# A minibinder against a FAS1-like dehydratase domain

The target is a bacterial protein containing a FAS1-like dehydratase domain. Its binding site centres on an exposed strand edge, flanked by loops and helical residues.

Target sequence: MIDRSFIGHVFDPFTVEVEKGRIRFFARTIGETNPVFTDEAAARAAGYASLPLPPTQLFCLEMDGPDPFLFFNRLGLDFARLLHGEQSFAYQRVVCAGERLTFTQTVADIYDKKNGALEFVLRETAVDDEAGRRVADLKSTLVIRNG

Starting binder, 73 residues: MSSKEYEYVAEIEPINDELGFHWFATVTVREKNNGNWIPIAAKTFLEETEEEALSKARKFGEEYIKEKLKKEN

Backbone model:
Amino acid sequence: MIDRSFIGHVFDPFTVEVEKGRIRFFARTIGETNPVFTDEAAARAAGYASLPLPPTQLFCLEMDGPDPFLFFNRLGLDFARLLHGEQSFAYQRVVCAGERLTFTQTVADIYDKKNGALEFVLRETAVDDEAGRRVADLKSTLVIRNG
Amino acid sequence: MSSKEYEYVAEIEPINDELGFHWFATVTVREKNNGNWIPIAAKTFLEETEEEALSKARKFGEEYIKEKLKKEN
């Protein structure tokens, strides 16, 4: 059983730079065909300062921190027991390449179902720009199978 | 400026894992920004039935857009 005293724990924030090459690679990987995400001239013609970040890429950038497994290791989560969980993101504004984003992860909740056979960890991640303004909110429900 | 265009798309697939058979719906909300449809929110729903997963996904999309338009009044 995951230690419930972690509910409310806030991890140290980390910063990631939004890079053009990462946006292009991600866009190709997910099959995004809109040239605004891969062709900087097209992006600038559409009114962006540079390539706009696909919102779902924030999940990948969240794992680009200096210790991508810290969250899991601190909670003692076993990767072999992880199952598909729900996730969501909400963007406050379009982010472009060249920006630096700060990620702050919080354990929002820990609970169980089926008498502890399934445990759930709700991770909430605040994504802020260099001015401290909220850019996005990420939520992930991690599902752990016990037993 | 205050009357932006929004849409949502809901997609669904079956998942069979150690917990058995489930339905995984993904709803993506898009905003038309500088002439392009840009995803601004997404959420997944994992439910025991296709109907429940799709219903929740569509409701999320509808409510999200409704709230966005309400803030733009």
């Amino acid at each position: 059983m995951i230690d419930r005293s972690f509910i409310g724990h806030v991890f140290d924030p980390f910063t990631v730079e939004v890079e053009k090459g990462r946006i292009r690679f991600f866009a190709r990987t997910i099959g995004e065909t809109n040239p605004v995400f891969t062709d900087e001239a097209a992006a600038r013609a559409a009114g962006y300062a540079s390539l706009p970040l696909p919102p779902t890429q924030l999940f990948c950038l969240e794992m680009d921190g200096p210790d991508p497994f810290l969250f899991f290791n601190r909670l003692g989560l076993d990767f072999a027991r992880l199952l598909h969980g729900e996730q969501s993101f909400a963007y406050q504004r379009v982010v472009c390449a060249g920006e630096r984003l700060t990620f702050t992860q919080t354990v929002a909740d820990i609970y169980d179902k089926k008498n502890g056979a399934l445990e759930f960890v709700l991770r909430e991640t605040a994504v802020d720009d260099e001015a401290g303004r909220r850019v996005a909110d990420l939520k992930s429900t991690l599902v752990i199978r016990n037993g | 400026m205050s009357s932006k265009e929004y849409e949502y798309v809901a997609e669904i697939e079956p998942i069979n894992d150690e917990l058995g058979f489930h339905w995984f719906a993904t709803v993506t909300v898009r905003e038309k920004n500088n002439g392009n449809w840009i995803p601004i929110a997404a959420k997944t729903f994992l439910e025991e039935t296709e109907e429940e997963a799709l219903s929740k996904a569509r409701k999320f999309g509808e409510e999200y857009i409704k709230e966005k338009l309400k803030k733009e009044n």

The binder's third strand pairs with this edge: binder Ile40, Ala42 and Thr44 form backbone hydrogen bonds with target Tyr91, Phe89 and Gln87, respectively. Toward one end lie target Leu83 and His84, and toward the other, target Phe37, Tyr48 and Pro55.

All structures and binding effects here are computed, not measured. Each candidate makes changes to the best binder so far, called the reference, and replaces it only by ranking higher.

## The two flanks of the site

The first candidate has valine in place of Ile15 and phenylalanine in place of Asn33, and its computed effect on binding is neutral. In the reference, Ile15 rests against target His84, and the Asn33 backbone hydrogen-bonds to target Tyr48. The candidate cannot be placed reliably on the target, so its contacts are unknown.

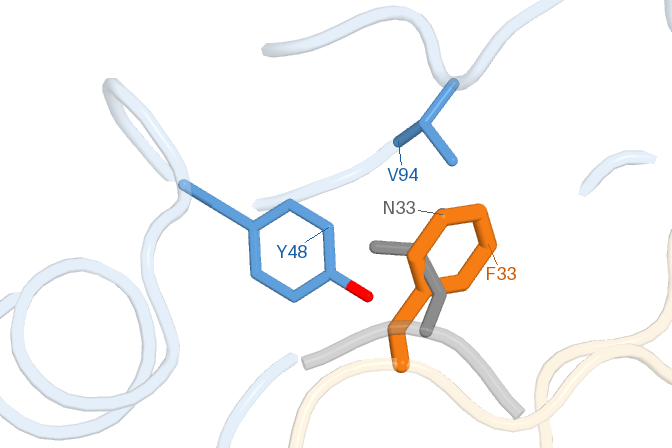
Phenylalanine in place of binder Asn33, near target Tyr48 and Val94, with the old side chain gray, the new one orange and target residues blue. In every panel, a dashed line is a polar contact in that particular model; the text goes by what most predictions agree on, which may be fewer bonds.

With asparagine in place of Asp17, prediction puts the binder below the reference. This loop aspartate only grazes target His84. The change removes a negative charge while keeping a similar shape, but without a dependable model the cause remains open.

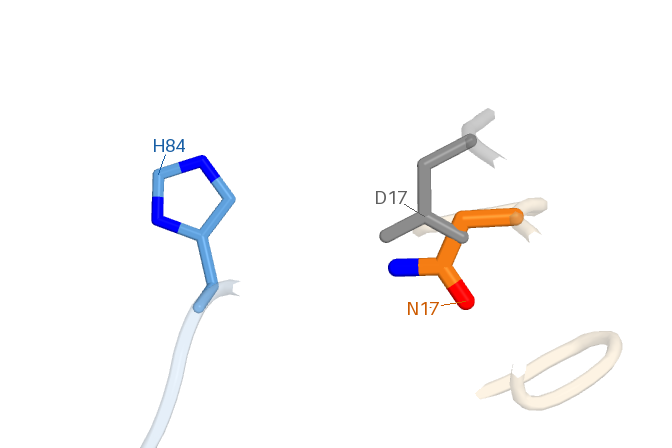
Asparagine in place of binder Asp17, beside target His84.

Carrying valine in place of Leu19, the binder forms a predicted interaction that matches that of the reference. Leu19 reaches from a loop to target Leu83 and Leu118. A shorter hydrophobic side chain seems tolerable, although its placement is uncertain. Leucine stays.

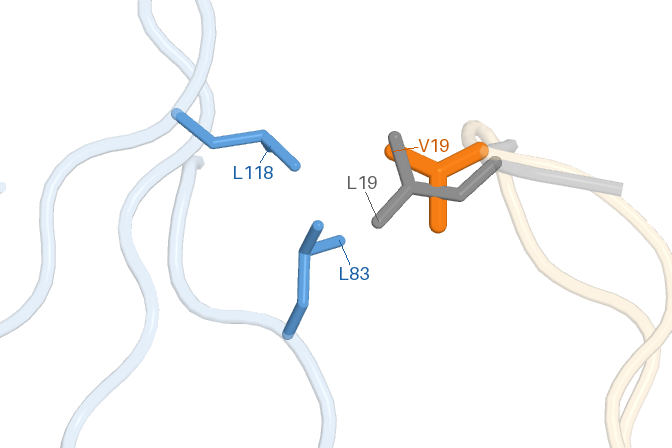
Valine in place of binder Leu19, with target Leu83 and Leu118.

The complex with serine in place of Asn33, leucine in place of Ile38 and glutamate in place of Lys43 is predicted to be less tight than the reference. The original residues contact target Tyr48, Phe37 and Ser88, respectively. With simultaneous changes and no trustworthy structure, even the charge reversal at position 43 cannot be singled out.

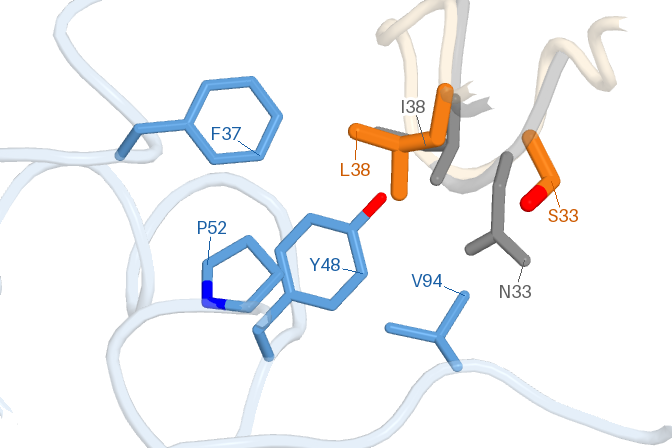
Leucine in place of binder Ile38 and serine in place of Asn33, with target Phe37, Tyr48, Pro52 and Val94.

## The paired strand and its surroundings

If the binder takes methionine in place of Ala42, it is expected to bind more strongly. Both residues pack against target Phe89 and hydrogen-bond to it through the backbone, but methionine also reaches target Phe59. Its long, flexible side chain probably fills hydrophobic space that alanine leaves empty. This candidate becomes the reference.

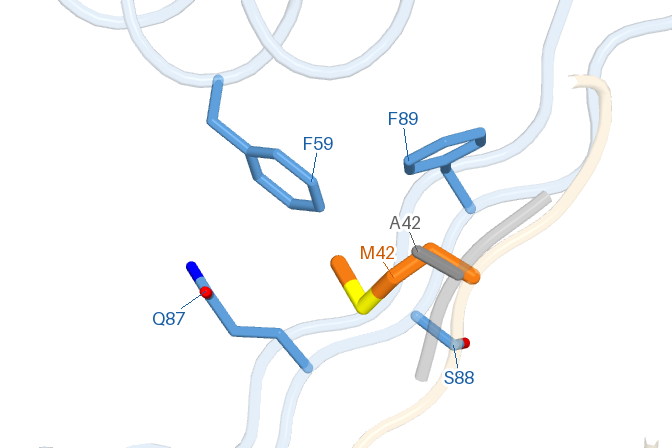
Methionine in place of binder Ala42, with target Phe59, Gln87, Ser88 and Phe89.

Computed against this reference, glutamine in place of Asn33 is unfavorable for binding. At this second-strand position, a backbone hydrogen bond to target Tyr48 gives way to one from the glutamine side chain. Holding a longer, more mobile side chain still may cost more than that bond returns.

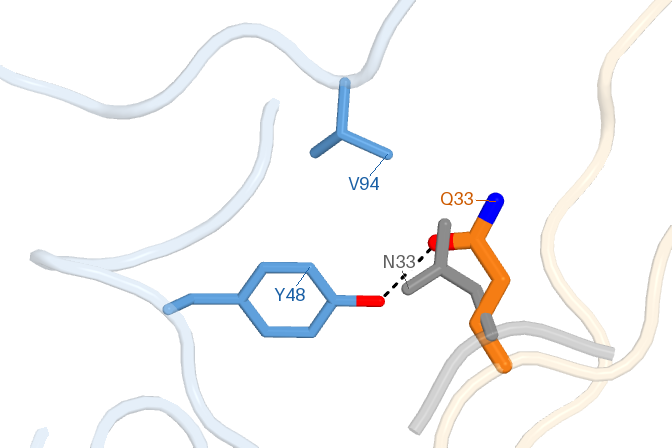
Glutamine in place of binder Asn33, near target Tyr48 and Val94.

With leucine in place of Asn36 and glutamine in place of Thr44, prediction ranks the binder above the reference. Leu36 gives up a hydrogen bond to target Asn34 but still lies against target Val36, a suitable nonpolar partner. Gln44 retains the hydrogen bonds to target Gln87 and adds packing against target Glu86, while binder Met42 gains contact with target Ser88. Either change could be responsible, and both carry forward.

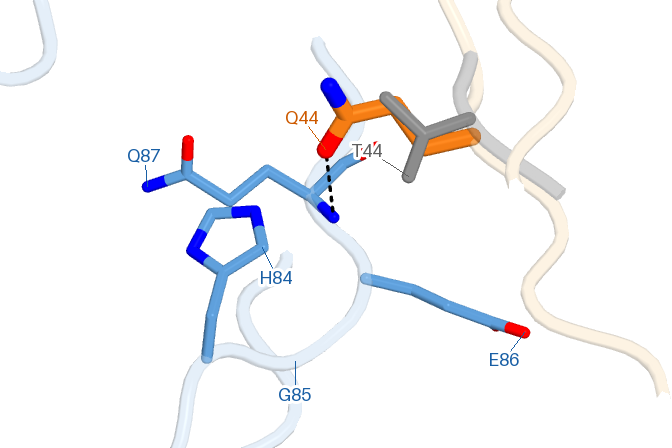
Glutamine in place of binder Thr44, with target His84, Gly85, Glu86 and Gln87.

Carrying tyrosine in place of Ile38, valine in place of Met42 and serine in place of Gln44, the binder forms a far weaker predicted interaction than the reference. Where Ile38 only brushes the surface, Tyr38 meets target Pro55, Tyr91 and Val94, with hydrogen bonds to target Tyr91 and the Leu53 backbone. However, Val42 keeps only target Phe89, losing Phe59, Gln87 and Ser88, and Ser44 loses target Glu86. These losses plausibly outweigh the new contacts.

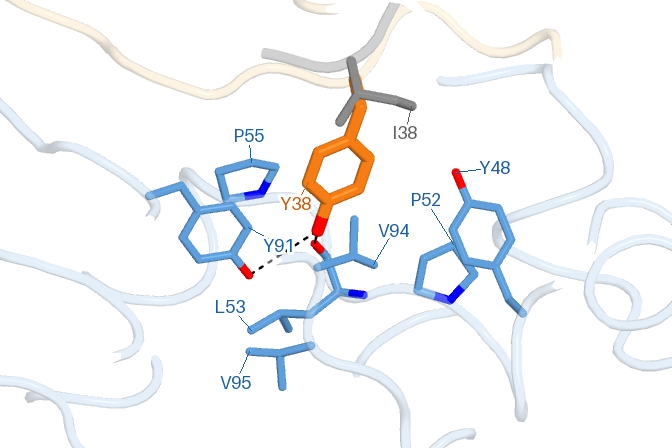
Tyrosine in place of binder Ile38, among target residues including Leu53, Pro55, Tyr91 and Val94.

The complex with aspartate in place of Pro39 is predicted to be tighter than the reference. Proline contacts target Pro55, while aspartate contacts both Pro55 and Phe89. A carboxylate is no obvious match for these nonpolar residues, so the benefit may instead come from freeing the strand of proline's rigid ring. Asp39 joins the reference.

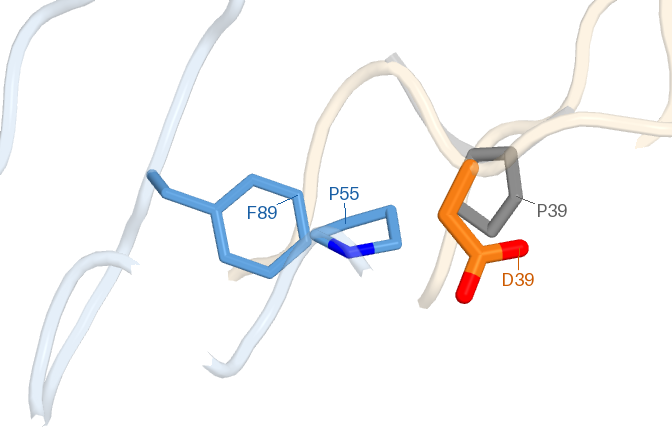
Aspartate in place of binder Pro39, with target Pro55 and Phe89.

## The target's His84 loop and the patch around Pro55

If the binder takes serine in place of Phe24, it is expected to bind less strongly. Phe24 extends from the second strand to lie against target His84, whereas serine makes no lasting contact. Binder Leu46 picks up target Gly85, apparently too little to make up for the missing ring.

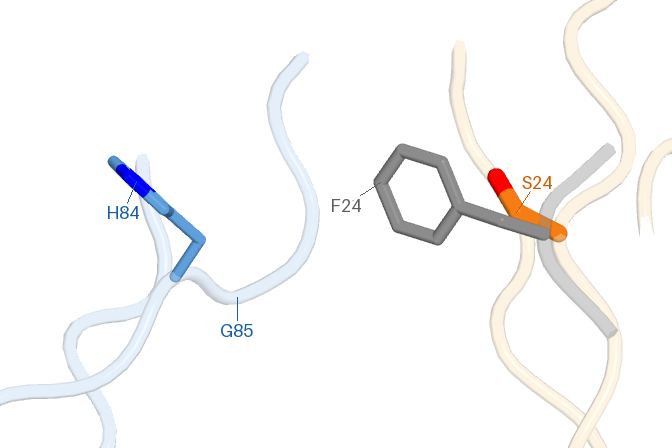
Serine in place of binder Phe24, near target His84 and Gly85.

The computed effect of glutamine in place of Phe24 with valine in place of Met42 is strongly negative for binding. Gln24 trades packing against target His84 for a hydrogen bond, and binder Asn33 and Asn34 gain contacts with target Tyr48. Val42 again keeps only target Phe89. Both candidates containing Val42 fall far behind, which casts suspicion on it, though it is never tested alone.

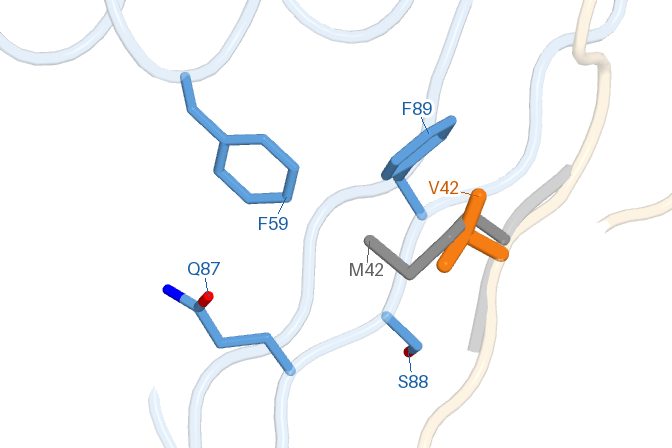
Valine in place of binder Met42, with target Phe59, Gln87, Ser88 and Phe89.

With tryptophan in place of Ile38, proline in place of Asp39 and threonine in place of Gln44, prediction places the binder below the reference. Tryptophan covers much more than isoleucine, spanning target Phe37, Tyr48, Pro52, Pro55 and Val94 and hydrogen-bonding to Tyr48. But Pro39 loses target Phe89, binder Thr44 and Leu46 lose packing against target Glu86, and binder Phe24 and Leu36 part from target His84 and Val36. Proline is a reasonable suspect, since removing it helped earlier.

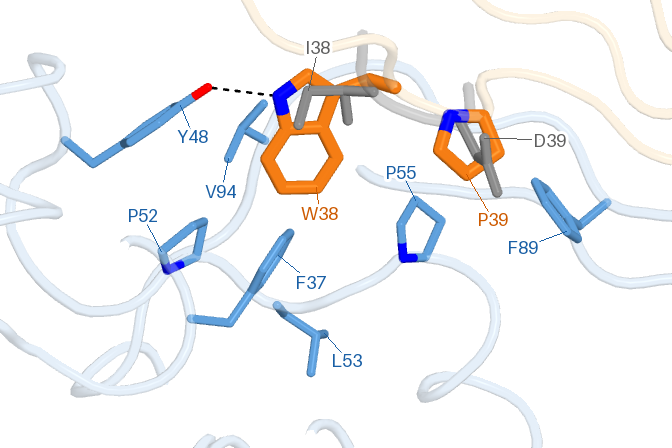
Tryptophan in place of binder Ile38 and proline in place of Asp39, with target residues including Phe37, Tyr48, Pro55 and Phe89.

Carrying histidine in place of Asp17, glutamate in place of Asn34 and valine in place of Leu36, the binder forms a weaker predicted interaction than the reference. His17 adds only a glancing contact with target Leu83, which binder Leu19 now loses. Glu34 lacks asparagine's donor group and forfeits the hydrogen bond to the backbone of target Ala46. The shorter binder Val36 still meets target Val36 but misses target Tyr48. Any of these losses could contribute.

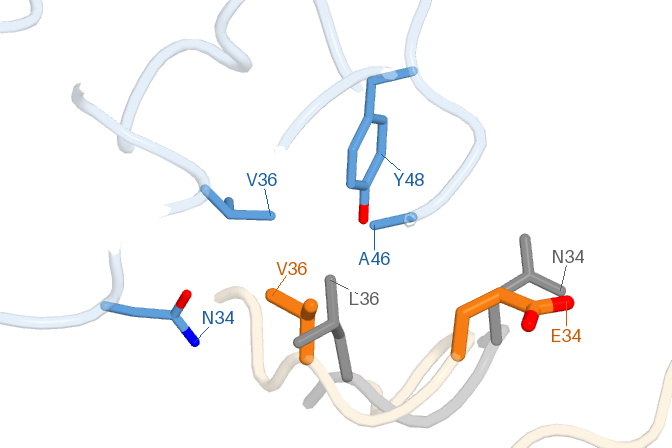
Valine in place of binder Leu36 and glutamate in place of binder Asn34, with target Asn34, Val36, Ala46 and Tyr48.

The complex with valine in place of Phe24 and serine in place of Phe45 is predicted to be far less tight than the reference. Val24 loses target His84, although Ser45 contacts target Glu86 more fully than Phe45 does. Binder Gln44 loses its packing against target Glu86 and its side-chain hydrogen bond to target Gln87, and binder Leu36 leaves target Tyr48. New contacts elsewhere, including binder Tyr64 with target Ala90 and Tyr91, evidently do not compensate.

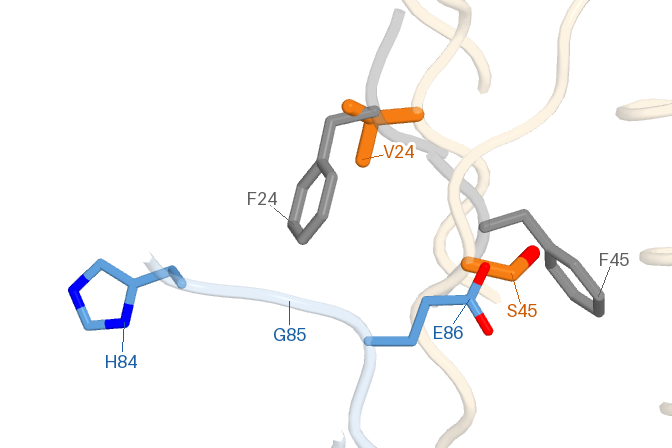
Valine in place of binder Phe24 and serine in place of Phe45, with target His84, Gly85 and Glu86.

If the binder takes isoleucine in place of Phe24 and glutamine in place of Phe45, it is expected to bind less strongly. Ile24 also misses target His84, and Gln45, like phenylalanine, only skims target Glu86. Binder Asn33 and Leu36 gain contacts with target Tyr48 and Phe37, but Gln44 suffers the same losses as before. Phe45 may help hold the paired strand in position, although its role is not isolated.

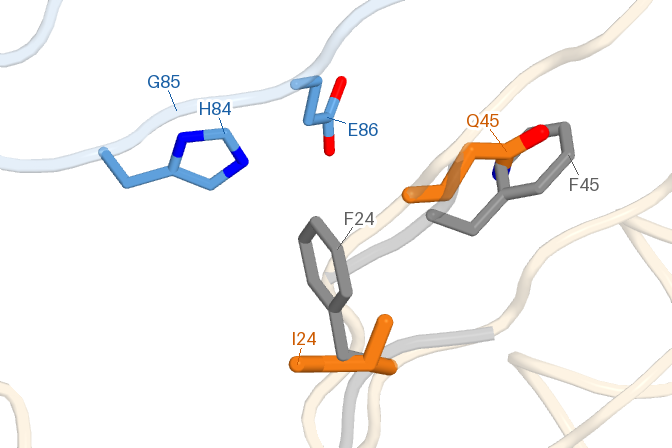
Isoleucine in place of binder Phe24 and glutamine in place of Phe45, with target His84, Gly85 and Glu86.

Computed together, glutamate in place of Phe24, tryptophan in place of Ile38 and threonine in place of Gln44 are favorable for binding. Glu24 replaces ring packing with a hydrogen bond to target His84, a natural partner for a carboxylate. Trp38 turns isoleucine's marginal contacts into broad packing across target Phe37, Pro52, Leu53, Pro55 and Val94. Thr44 keeps the bonds to target Gln87 but loses target Glu86. Binder Leu46 gains target His84 and Gly85, while binder Leu36 loses target Val36 and Tyr48.

All three changes are kept. The earlier candidate with Trp38 and Thr44 differs only in having Phe24 and Pro39, so Glu24, Asp39 or both account for the opposite outcomes.

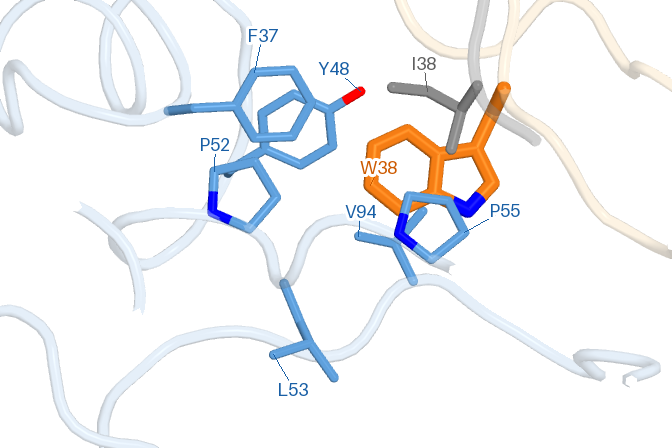
Tryptophan in place of binder Ile38, with target Phe37, Tyr48, Pro52, Leu53, Pro55 and Val94.

## The interface as a whole

This last candidate is the best overall, with a confidently modelled interface and predicted binding far better than that of the start. It differs from the start by Glu24, Leu36, Trp38, Asp39 and Met42.

Final sequence: MSSKEYEYVAEIEPINDELGFHWEATVTVREKNNGLWWDIAMKTFLEETEEEALSKARKFGEEYIKEKLKKEN

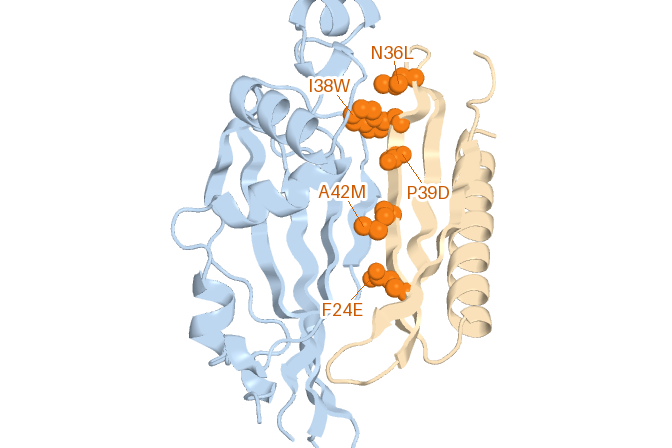
The final complex, with the target pale blue, the binder pale orange and side chains that differ from the start as orange spheres.

The predictions favor a binder whose positions 40, 42 and 44 pair with the target's strand edge. Position 42 prefers a long hydrophobic side chain that reaches target Phe59 as well as Phe89, position 39 prefers aspartate to proline, and position 44 accommodates threonine or glutamine. On the flanks, the favored combination lays a large aromatic residue at position 38 over the target's Pro55 patch and offers glutamate at position 24 to target His84, though neither is shown to help alone.

The predictions argue against serine at binder position 24, glutamine at 33 and asparagine at 17. On the less direct evidence of combined changes, they also discourage valine at 42, and replacing Phe45 with a polar residue while putting valine or isoleucine at 24.